The target is HicA from Chitinophagaceae, the toxin of a bacterial toxin-antitoxin pair. Its binding site is a set of strands with exposed aromatic side chains, flanked by a loop and a lysine-bearing helix.

Target sequence: MAALQAQKTMRNLLSKGFVKAGGDHQYLEFWHNGKYVLQTFCSHNDQDINDYLIAKMKKQCHLGKDDFLDLANCPLSEEGYVKKLVDKGTLTSKDLLAATNIN

Starting minibinder, 91 residues: DNFWFKLMDKVYDASQKEFEKMAPNIIKLLDKQYEKFLKAVKRSKDEEKVREEFRTNLLRLEEMVEQVEDDYPSEASKKVLDKIRELKRKN

The predicted pose of the binder on its target:
């Protein structure tokens, strides 16, 4: 069973660089180097995130299910997520170097 | 108070039938927003910022309508997505 608690998932995503945006609803946006990358949708009601919603959110985050669960739960860091996005082509390898603050 | 987030909120809350009724107007509003965008580019001291803001809003709406299409595939959602993607290519 892959259910996720909505409040814990929200807190974990916010800790990994997602930001809340939107009007009446809470949209979680991922920005990188000042540019919008993607968003995923938060439930209005603090409901548990079931398998149906997991399928939607993983696609919105450009991840497979296991990587999304690692993002939502803990093991996948913000830096690890950026690397996944580079591997998928959502970001470039230049974006990865900028994320590490190399001077 | 933002046009784009108010539209996203309405799409987020819409039933399938409500979205189907909204879709022709959404397409008209997107065309109007594109004309406003072109005027803003002409008036701007920082054209790249204006283009990036417009791109960001198109991406926000595209992702919302893609969720609508995933939930309830329809000609309405396809037409709205086609318009968004057309405007993305023009930007």
């Amino acid at each position: 069973m892959a259910a996720l608690q909505a409040q814990k998932t929200m807190r974990n995503l916010l800790s990994k660089g997602f930001v809340k945006a939107g009007g009446d609803h809470q949209y979680l946006e991922f920005w990188h180097n000042g540019k919008y990358v993607l968003q995923t949708f938060c439930s209005h009601n603090d409901q548990d995130i079931n398998d149906y919603l997991i399928a939607k959110m993983k696609k919105q985050c450009h991840l497979g299910k296991d990587d999304f669960l690692d993002l939502a739960n803990c093991p996948l860091s913000e830096e690890g997520y950026v690397k996944k996005l580079v591997d998928k082509g959502t970001l470039t390898s230049k974006d990865l170097l900028a994320a590490t603050n190399i001077n | 108070d933002n046009f784009w987030f108010k539209l996203m909120d309405k799409v987020y809350d819409a039933s399938q039938k409500e979205f189907e009724k909204m879709a022709p107007n959404i397409i008209k509003l997107l065309d109007k927003q594109y004309e406003k965008f072109l005027k803003a580019v002409k008036r701007s001291k920082d054209e790249e910022k204006v283009r990036e803001e417009f791109r960001t809003n198109l991406l926000r709406l595209e992702e919302m309508v893609e969720q609508v299409e995933d939930d309830y595939p329809s000609e309405a959602s396809k037409k709205v997505l086609d318009k968004i993607r057309e405007l993305k290519r023009k930007n």

The binder's helix 1 lies against target Y27 and F41 and the loop around G22. Its helix 3 runs from target W31 and Y36, past E29 and Q39, to K56, K59 and Q60. Every structure and every effect on binding described here is computed, not measured. Each design mutates the best one so far, called the template, and is compared with it.

## Design 1: T56G

T56G is predicted to bind far worse. The binder's T56, on helix 3, rests against target W31 and Y36, and with glycine there the binder cannot be placed reliably. Glycine offers these rings no side chain at all and tends to loosen helices; either effect could be responsible.

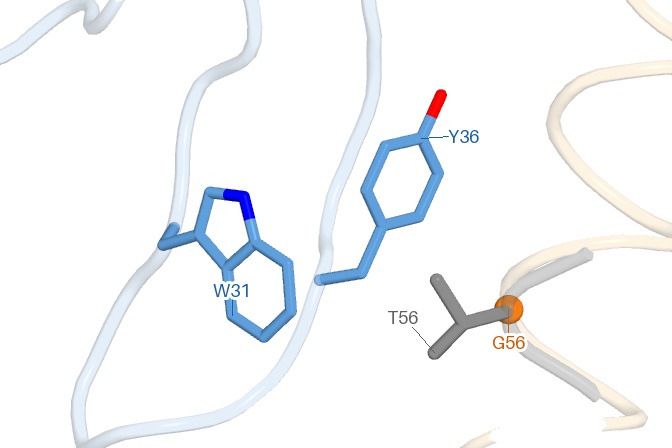
T56G overlaid on the template's pose, with the old side chain in gray, the new residue in orange, and target W31 and Y36 in blue. Each close-up shows one of several predicted models, with close polar atoms joined by dashes; a bond that most other predictions lack is treated as absent in the text.

## Design 2: F5Y

With F5Y, predicted affinity increases. The binder's F5, on helix 1, sits against target A21, G22 and Y27. Tyrosine keeps these contacts, reaches target G23 and forms a hydrogen bond to target E29. The gain probably comes from adding a hydroxyl near a carboxylate while preserving the ring's fit. This design becomes the template.

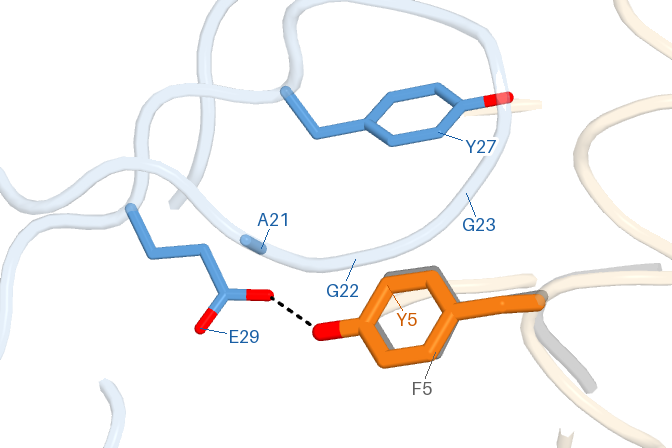
F5Y beside target A21, G22, G23, Y27 and E29.

## Design 3: D9L+Y12W

D9L+Y12W scores far below the template. On binder helix 1, D9 hydrogen-bonds to target Y27 and the D24 backbone, while Y12 lies against target H25 and F41. The mutant has no dependable binding mode. Leucine cannot make aspartate's side-chain hydrogen bonds and tryptophan may be too bulky, but their effects cannot be separated.

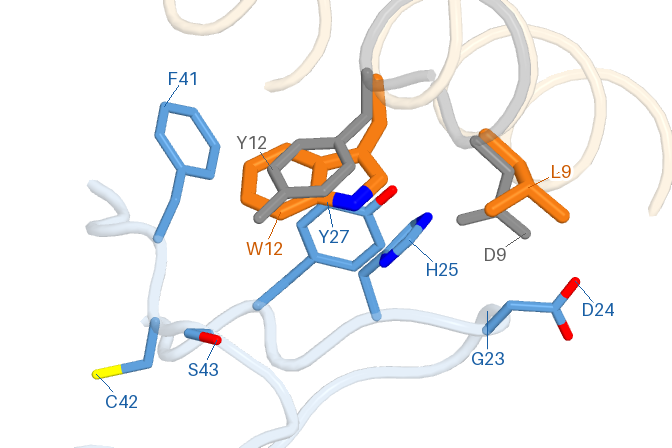
D9L+Y12W overlaid on the template's pose, near target D24, H25, Y27 and F41.

## Design 4: Y5N+D9L

Y5N+D9L is expected to hurt greatly, and the binder's placement becomes uncertain. Asparagine is probably too short to cover target A21, G22 and Y27 and still reach E29, as the binder's Y5 does. Leucine again removes the polar side chain bonded to target Y27, so either mutation could be at fault.

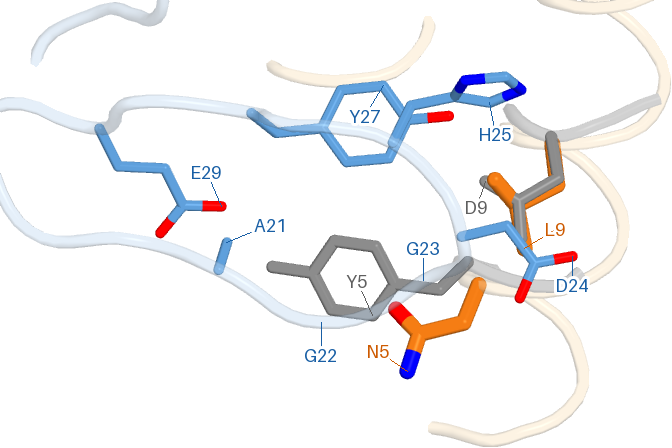
Y5N+D9L overlaid on the template's pose, near target A21, G22, D24, Y27 and E29.

## Design 5: E63L+Q67H

Predicted affinity is about unchanged by E63L+Q67H. On binder helix 3, E63 only grazes the target, whereas leucine settles against target Y36 and L38. Histidine still touches target Q60 but gives up glutamine's hydrogen bond to it, along with contacts to target F41 and K56. A hydrophobic gain may offset these losses. The template stays.

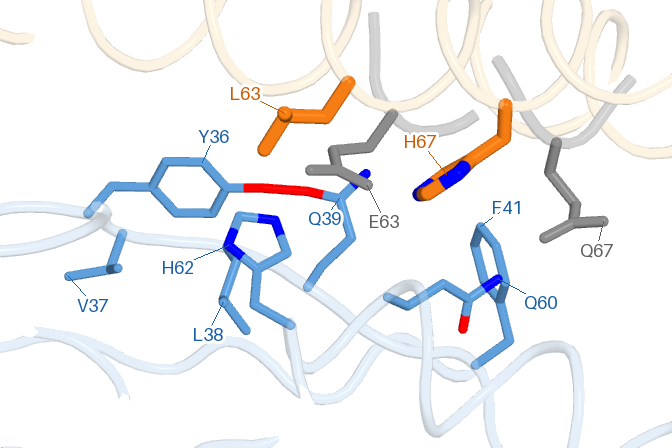
E63L+Q67H among target Y36, L38, Q39, F41 and Q60.

## Design 6: D13Y+Q67D

D13Y+Q67D is predicted to bind worse. The binder's new D67 keeps the hydrogen bond to target Q60 and forms a salt bridge with K56, but leaves F41. Its Y13 only brushes target H25, to which aspartate was hydrogen-bonded. Binder M8 also loses contact with target Y27, and binder D9 fits the loop less closely. The losses seem to outweigh the new charge pair.

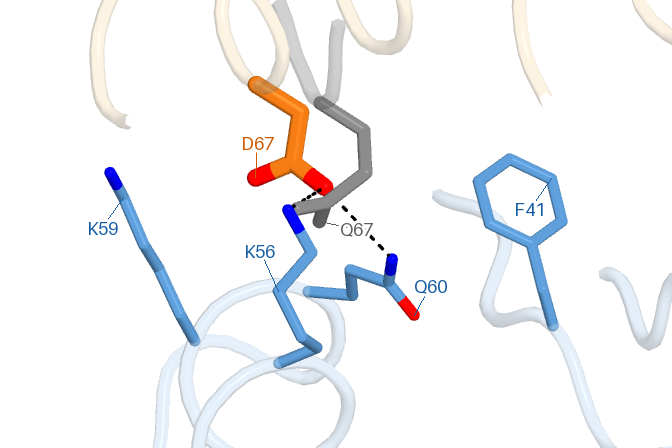
Q67D with target F41, K56, K59 and Q60.

## Design 7: D9P

Predicted affinity decreases sharply with D9P, and no trustworthy complex emerges. The binder loses the carboxylate that bonds to target Y27 and the D24 backbone. Proline also lacks the amide hydrogen that a helix relies on, so distortion of helix 1 may matter as much as the missing bonds.

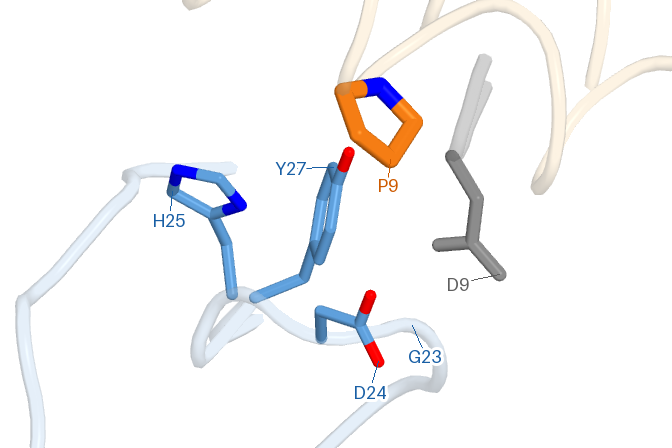
D9P next to target G23, D24, H25 and Y27.

## Design 8: L59M+R60Y

L59M+R60Y scores far below the template. Binder L59 and R60 both lean on target Y36, and the arginine adds a salt bridge with target E29 and a backbone hydrogen bond to target Q39. The mutant cannot be positioned with confidence. Loss of the positive charge is a plausible cause, though the more flexible methionine may contribute.

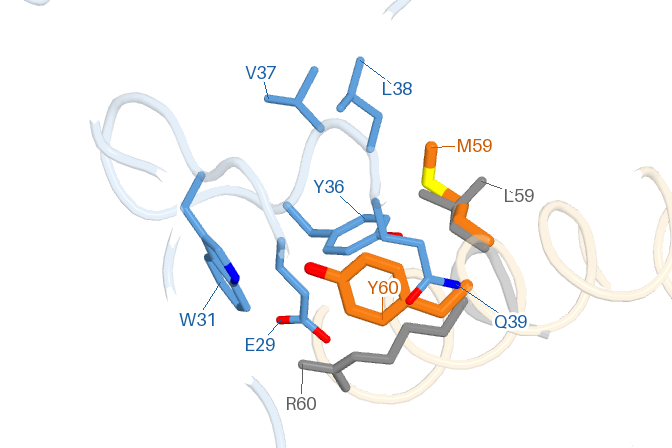
L59M+R60Y overlaid on the template's pose, near target E29, W31, Y36 and Q39.

## Design 9: M8F+Y12L

M8F+Y12L is predicted to bind much worse, leaving no reliable interface to inspect. In the template, binder M8 touches target Y27, and binder Y12 meets target H25 and F41. Rigid phenylalanine may not fit where methionine can bend, and leucine offers aromatic neighbors less flat surface than tyrosine does.

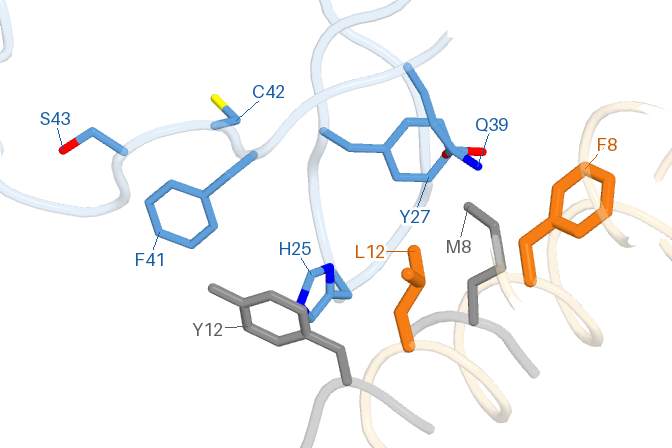
M8F+Y12L facing target H25, Y27, Q39 and F41.

## Design 10: Y5Q+D71E

Y5Q+D71E is expected to hurt badly, and the binding mode becomes unclear. Glutamate retains the charge that pairs binder D71 with target K56, whereas glutamine removes the ring lying against target A21, G22 and Y27. Chemistry makes Y5Q the likelier cause, although this pair does not isolate it.

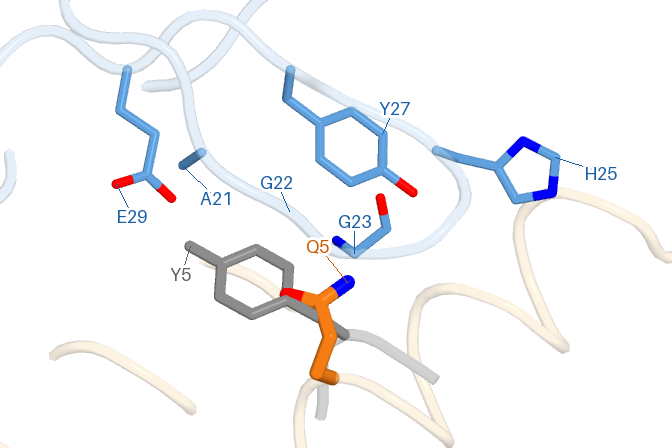
Y5Q beside target A21, G22, Y27 and E29.

## Design 11: R60E

R60E alone brings a large decrease in predicted affinity. The binder's arginine pairs with target E29 and lays its long chain along target Y36; with glutamate, no convincing complex forms. Charge reversal probably turns attraction to E29 into repulsion, and the shorter chain may cover the ring less well.

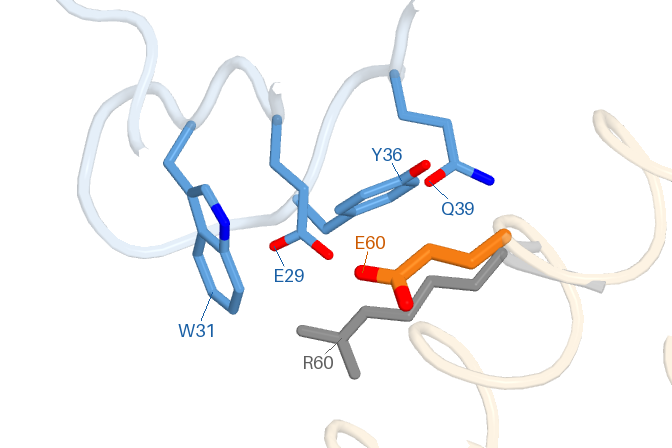
R60E overlaid on the template's pose, near target E29, W31, Y36 and Q39.

## Design 12: R55F+R60N

R55F+R60N is predicted to bind far worse, with no settled placement on the target. Binder R55 only skims target Y36, so it has little contact to lose. Asparagine, short and neutral, cannot replace the salt bridge from binder R60 to target E29. That loss is the likelier explanation, but phenylalanine may share the blame.

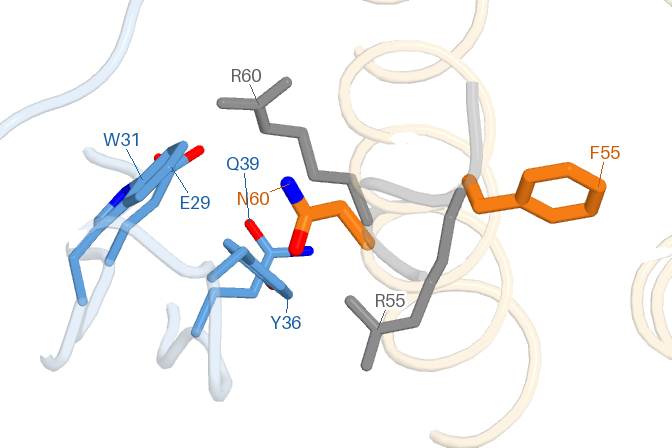
R55F+R60N overlaid on the template's pose, near target E29, W31, Y36 and Q39.

## Design 13: T56A+E63Q

T56A+E63Q scores above the template. Where binder E63 made only glancing contact, Q63 rests against target L38 and Q39 and hydrogen-bonds to the backbone of target Q39 and Q60. An amide can donate hydrogen bonds as well as accept them, which may suit this backbone better than a carboxylate.

Binder A56 loses target W31 but keeps Y36; unlike glycine, alanine supplies a methyl group and favors a helix. Nearby, binder E52 and R55 gain hydrogen bonds to the target's Y36 backbone, and E52 meets target K35. Neither mutation can take sole credit, and both join F5Y in the template.

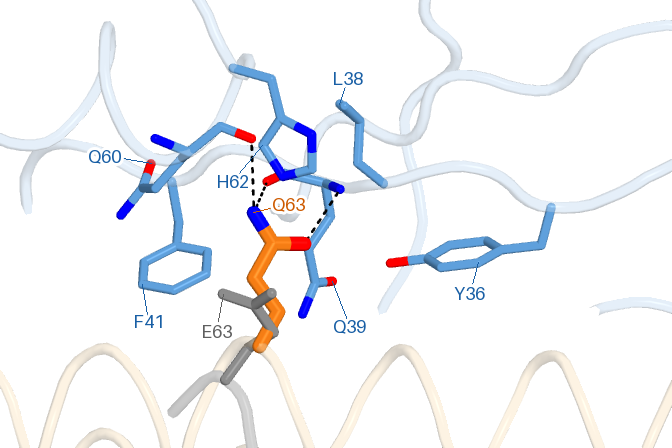
E63Q among target Y36, L38, Q39 and Q60.

## Design 14: Y5H+R51Q

With Y5H+R51Q, predicted affinity decreases steeply. Binder position 51 has no lasting target contact before or after. Histidine retains none of tyrosine's contacts with target A21, G22, Y27 and E29. Binder M8 also leaves target Y27, and binder D9 loses a hydrogen bond to it. This suggests that the smaller, more polar ring fails to anchor helix 1.

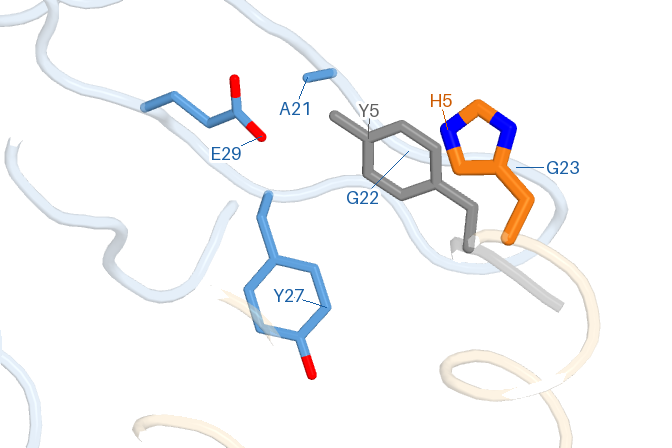
Y5H beside target A21, G22, Y27 and E29.

## Design 15: E52K+R60Q

E52K+R60Q is expected to hurt severely, and the complex is too uncertain to interpret. Lysine puts a positive charge where binder E52 touched target K35, inviting repulsion. Glutamine removes the charge with which binder R60 engaged target E29. Either electrostatic change could account for the result.

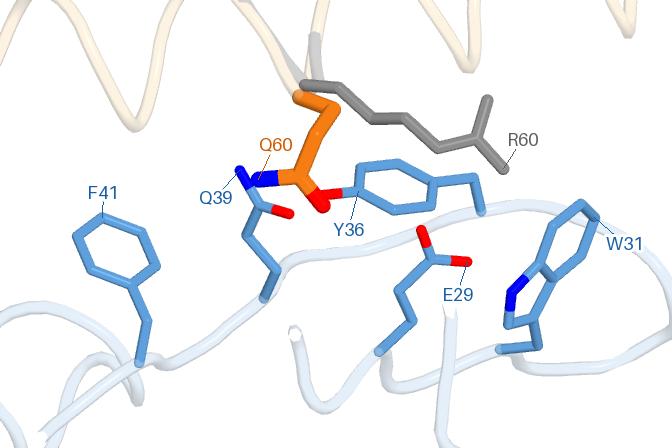
R60Q overlaid on the template's pose, near target E29, W31, Y36 and Q39.

## Design 16: F37Y+R55M

F37Y+R55M scores below the template. Binder position 37, on helix 2, makes no persistent target contact with either ring. Methionine drops the hydrogen bond from binder R55 to the target's Y36 backbone, and binder E52 loses its bond there too. A weaker hold on this strand is plausible, though F37Y could act through the binder's fold.

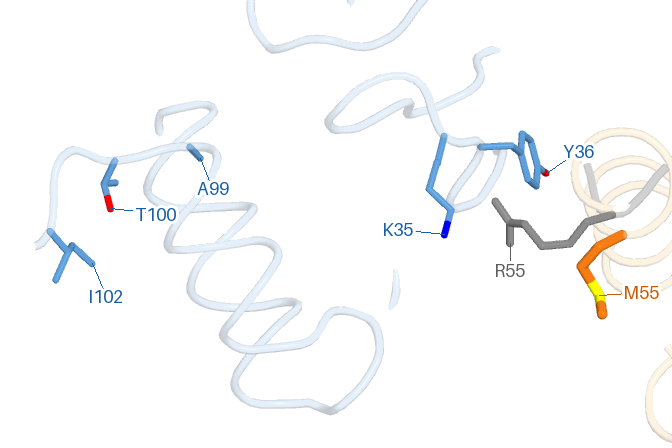
R55M near target K35 and Y36.

## Design 17: E52Y+R60H

E52Y+R60H is predicted to bind much worse, and no clear binding mode remains. Tyrosine removes the binder's negative charge beside target K35. Histidine, shorter than arginine and mostly neutral, is unlikely to sustain the salt bridge to target E29, a weakness shared by the earlier replacements of binder R60.

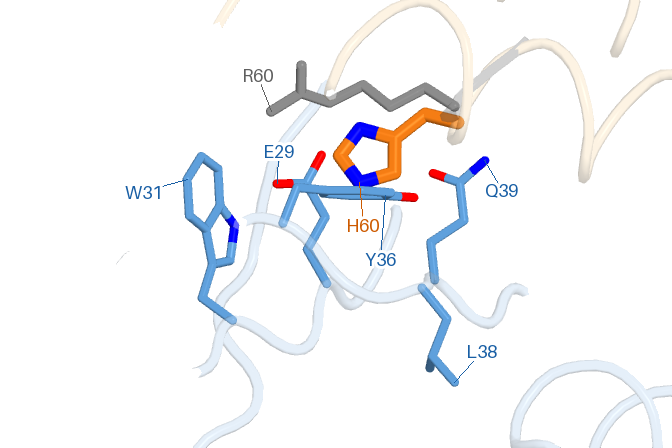
R60H overlaid on the template's pose, near target E29, W31, Y36 and Q39.

## Design 18: Y12P+E52W

A large decrease in predicted affinity follows Y12P+E52W. The binder's P12 still touches target H25 but loses F41, and its W52 stays against target K35 without the bond to the Y36 backbone. Binder Y5 also comes away from target A21, G22 and Y27. Losses two turns from the proline suggest that it disturbs helix 1, though tryptophan may add to the cost.

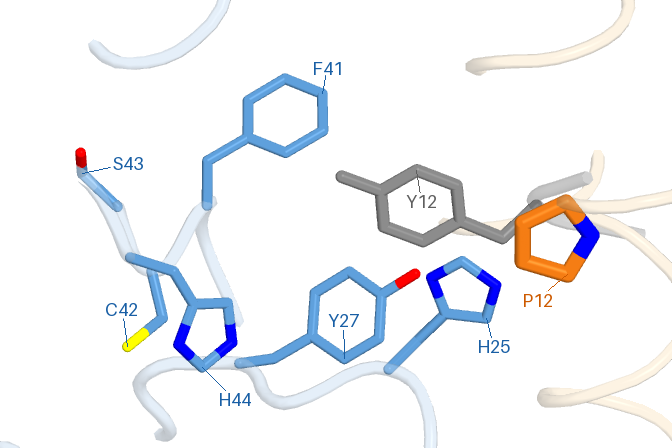
Y12P facing target H25, Y27 and F41.

## Design 19: Q16G+M64A

Q16G+M64A is predicted to bind far better. Binder position 16, on helix 2, has no stable target contact in either form. On helix 3, M64 lay against target Y27 and F41, while alanine merely brushes target Q39.

The binder shifts: its Y5 now lies against target E29, its M8 reaches target Q39, and its D9 hydrogen-bonds to target Q26. D9 also leaves target D24, giving up a backbone bond but escaping a nearby negative charge. Removing methionine's bulk may let helix 1 settle differently, and glycine may ease the movement, but their shares are unknown. Both mutations are kept.

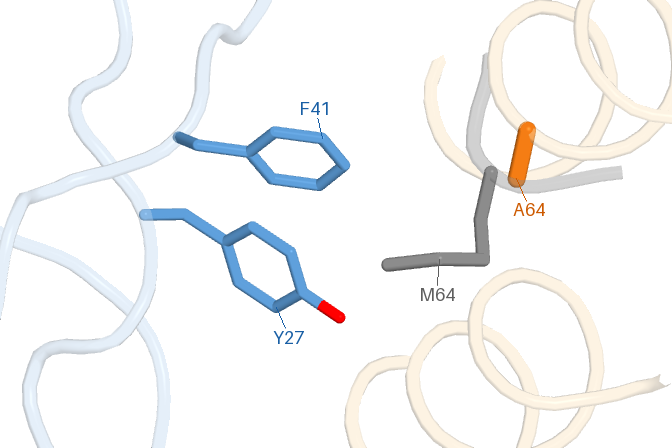
M64A opposite target Y27 and F41.

## What the target wants

The best design overall is design 19, which carries F5Y+Q16G+T56A+E63Q+M64A. Its interface is modelled with confidence, and it is predicted to bind far better than the starting binder.

Final sequence: DNFWYKLMDKVYDASGKEFEKMAPNIIKLLDKQYEKFLKAVKRSKDEEKVREEFRANLLRLEQAVEQVEDDYPSEASKKVLDKIRELKRKN

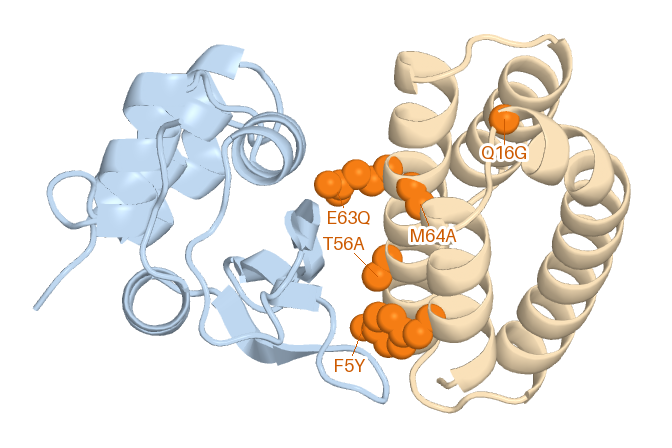
The final complex, with the target pale blue, the binder pale orange and the side chains that differ from the start as orange spheres.

On binder helix 1, the predictions favor tyrosine at position 5, with its ring against target A21, G22 and Y27 and its hydroxyl toward E29. Flexible M8, hydrogen-bonding D9 and aromatic Y12 gather around target Y27, with Y12 also reaching target F41 and Q39. The evidence for binder positions 8 and 12 comes only from paired mutations.

On helix 3, they favor arginine at position 60 opposite target E29 and a neutral amide at 63 for the target's backbone. Alanine appears to suit binder positions 56 and 64, although these residues, like Q63 and G16, arrive in pairs. Binder A56 and L59 give target Y36 a nonpolar surface, and binder Q67 hydrogen-bonds to target Q60. The binder's acidic E52, D70 and D71 face target K35, K59 and K56, respectively.

The predictions disfavor proline in helix 1, glycine at binder position 56, smaller polar residues at 5, and loss or reversal of the positive charge at 60. Overall, they favor an anchoring tyrosine and arginine around target E29, with matched polar groups and little bulk at binder position 64.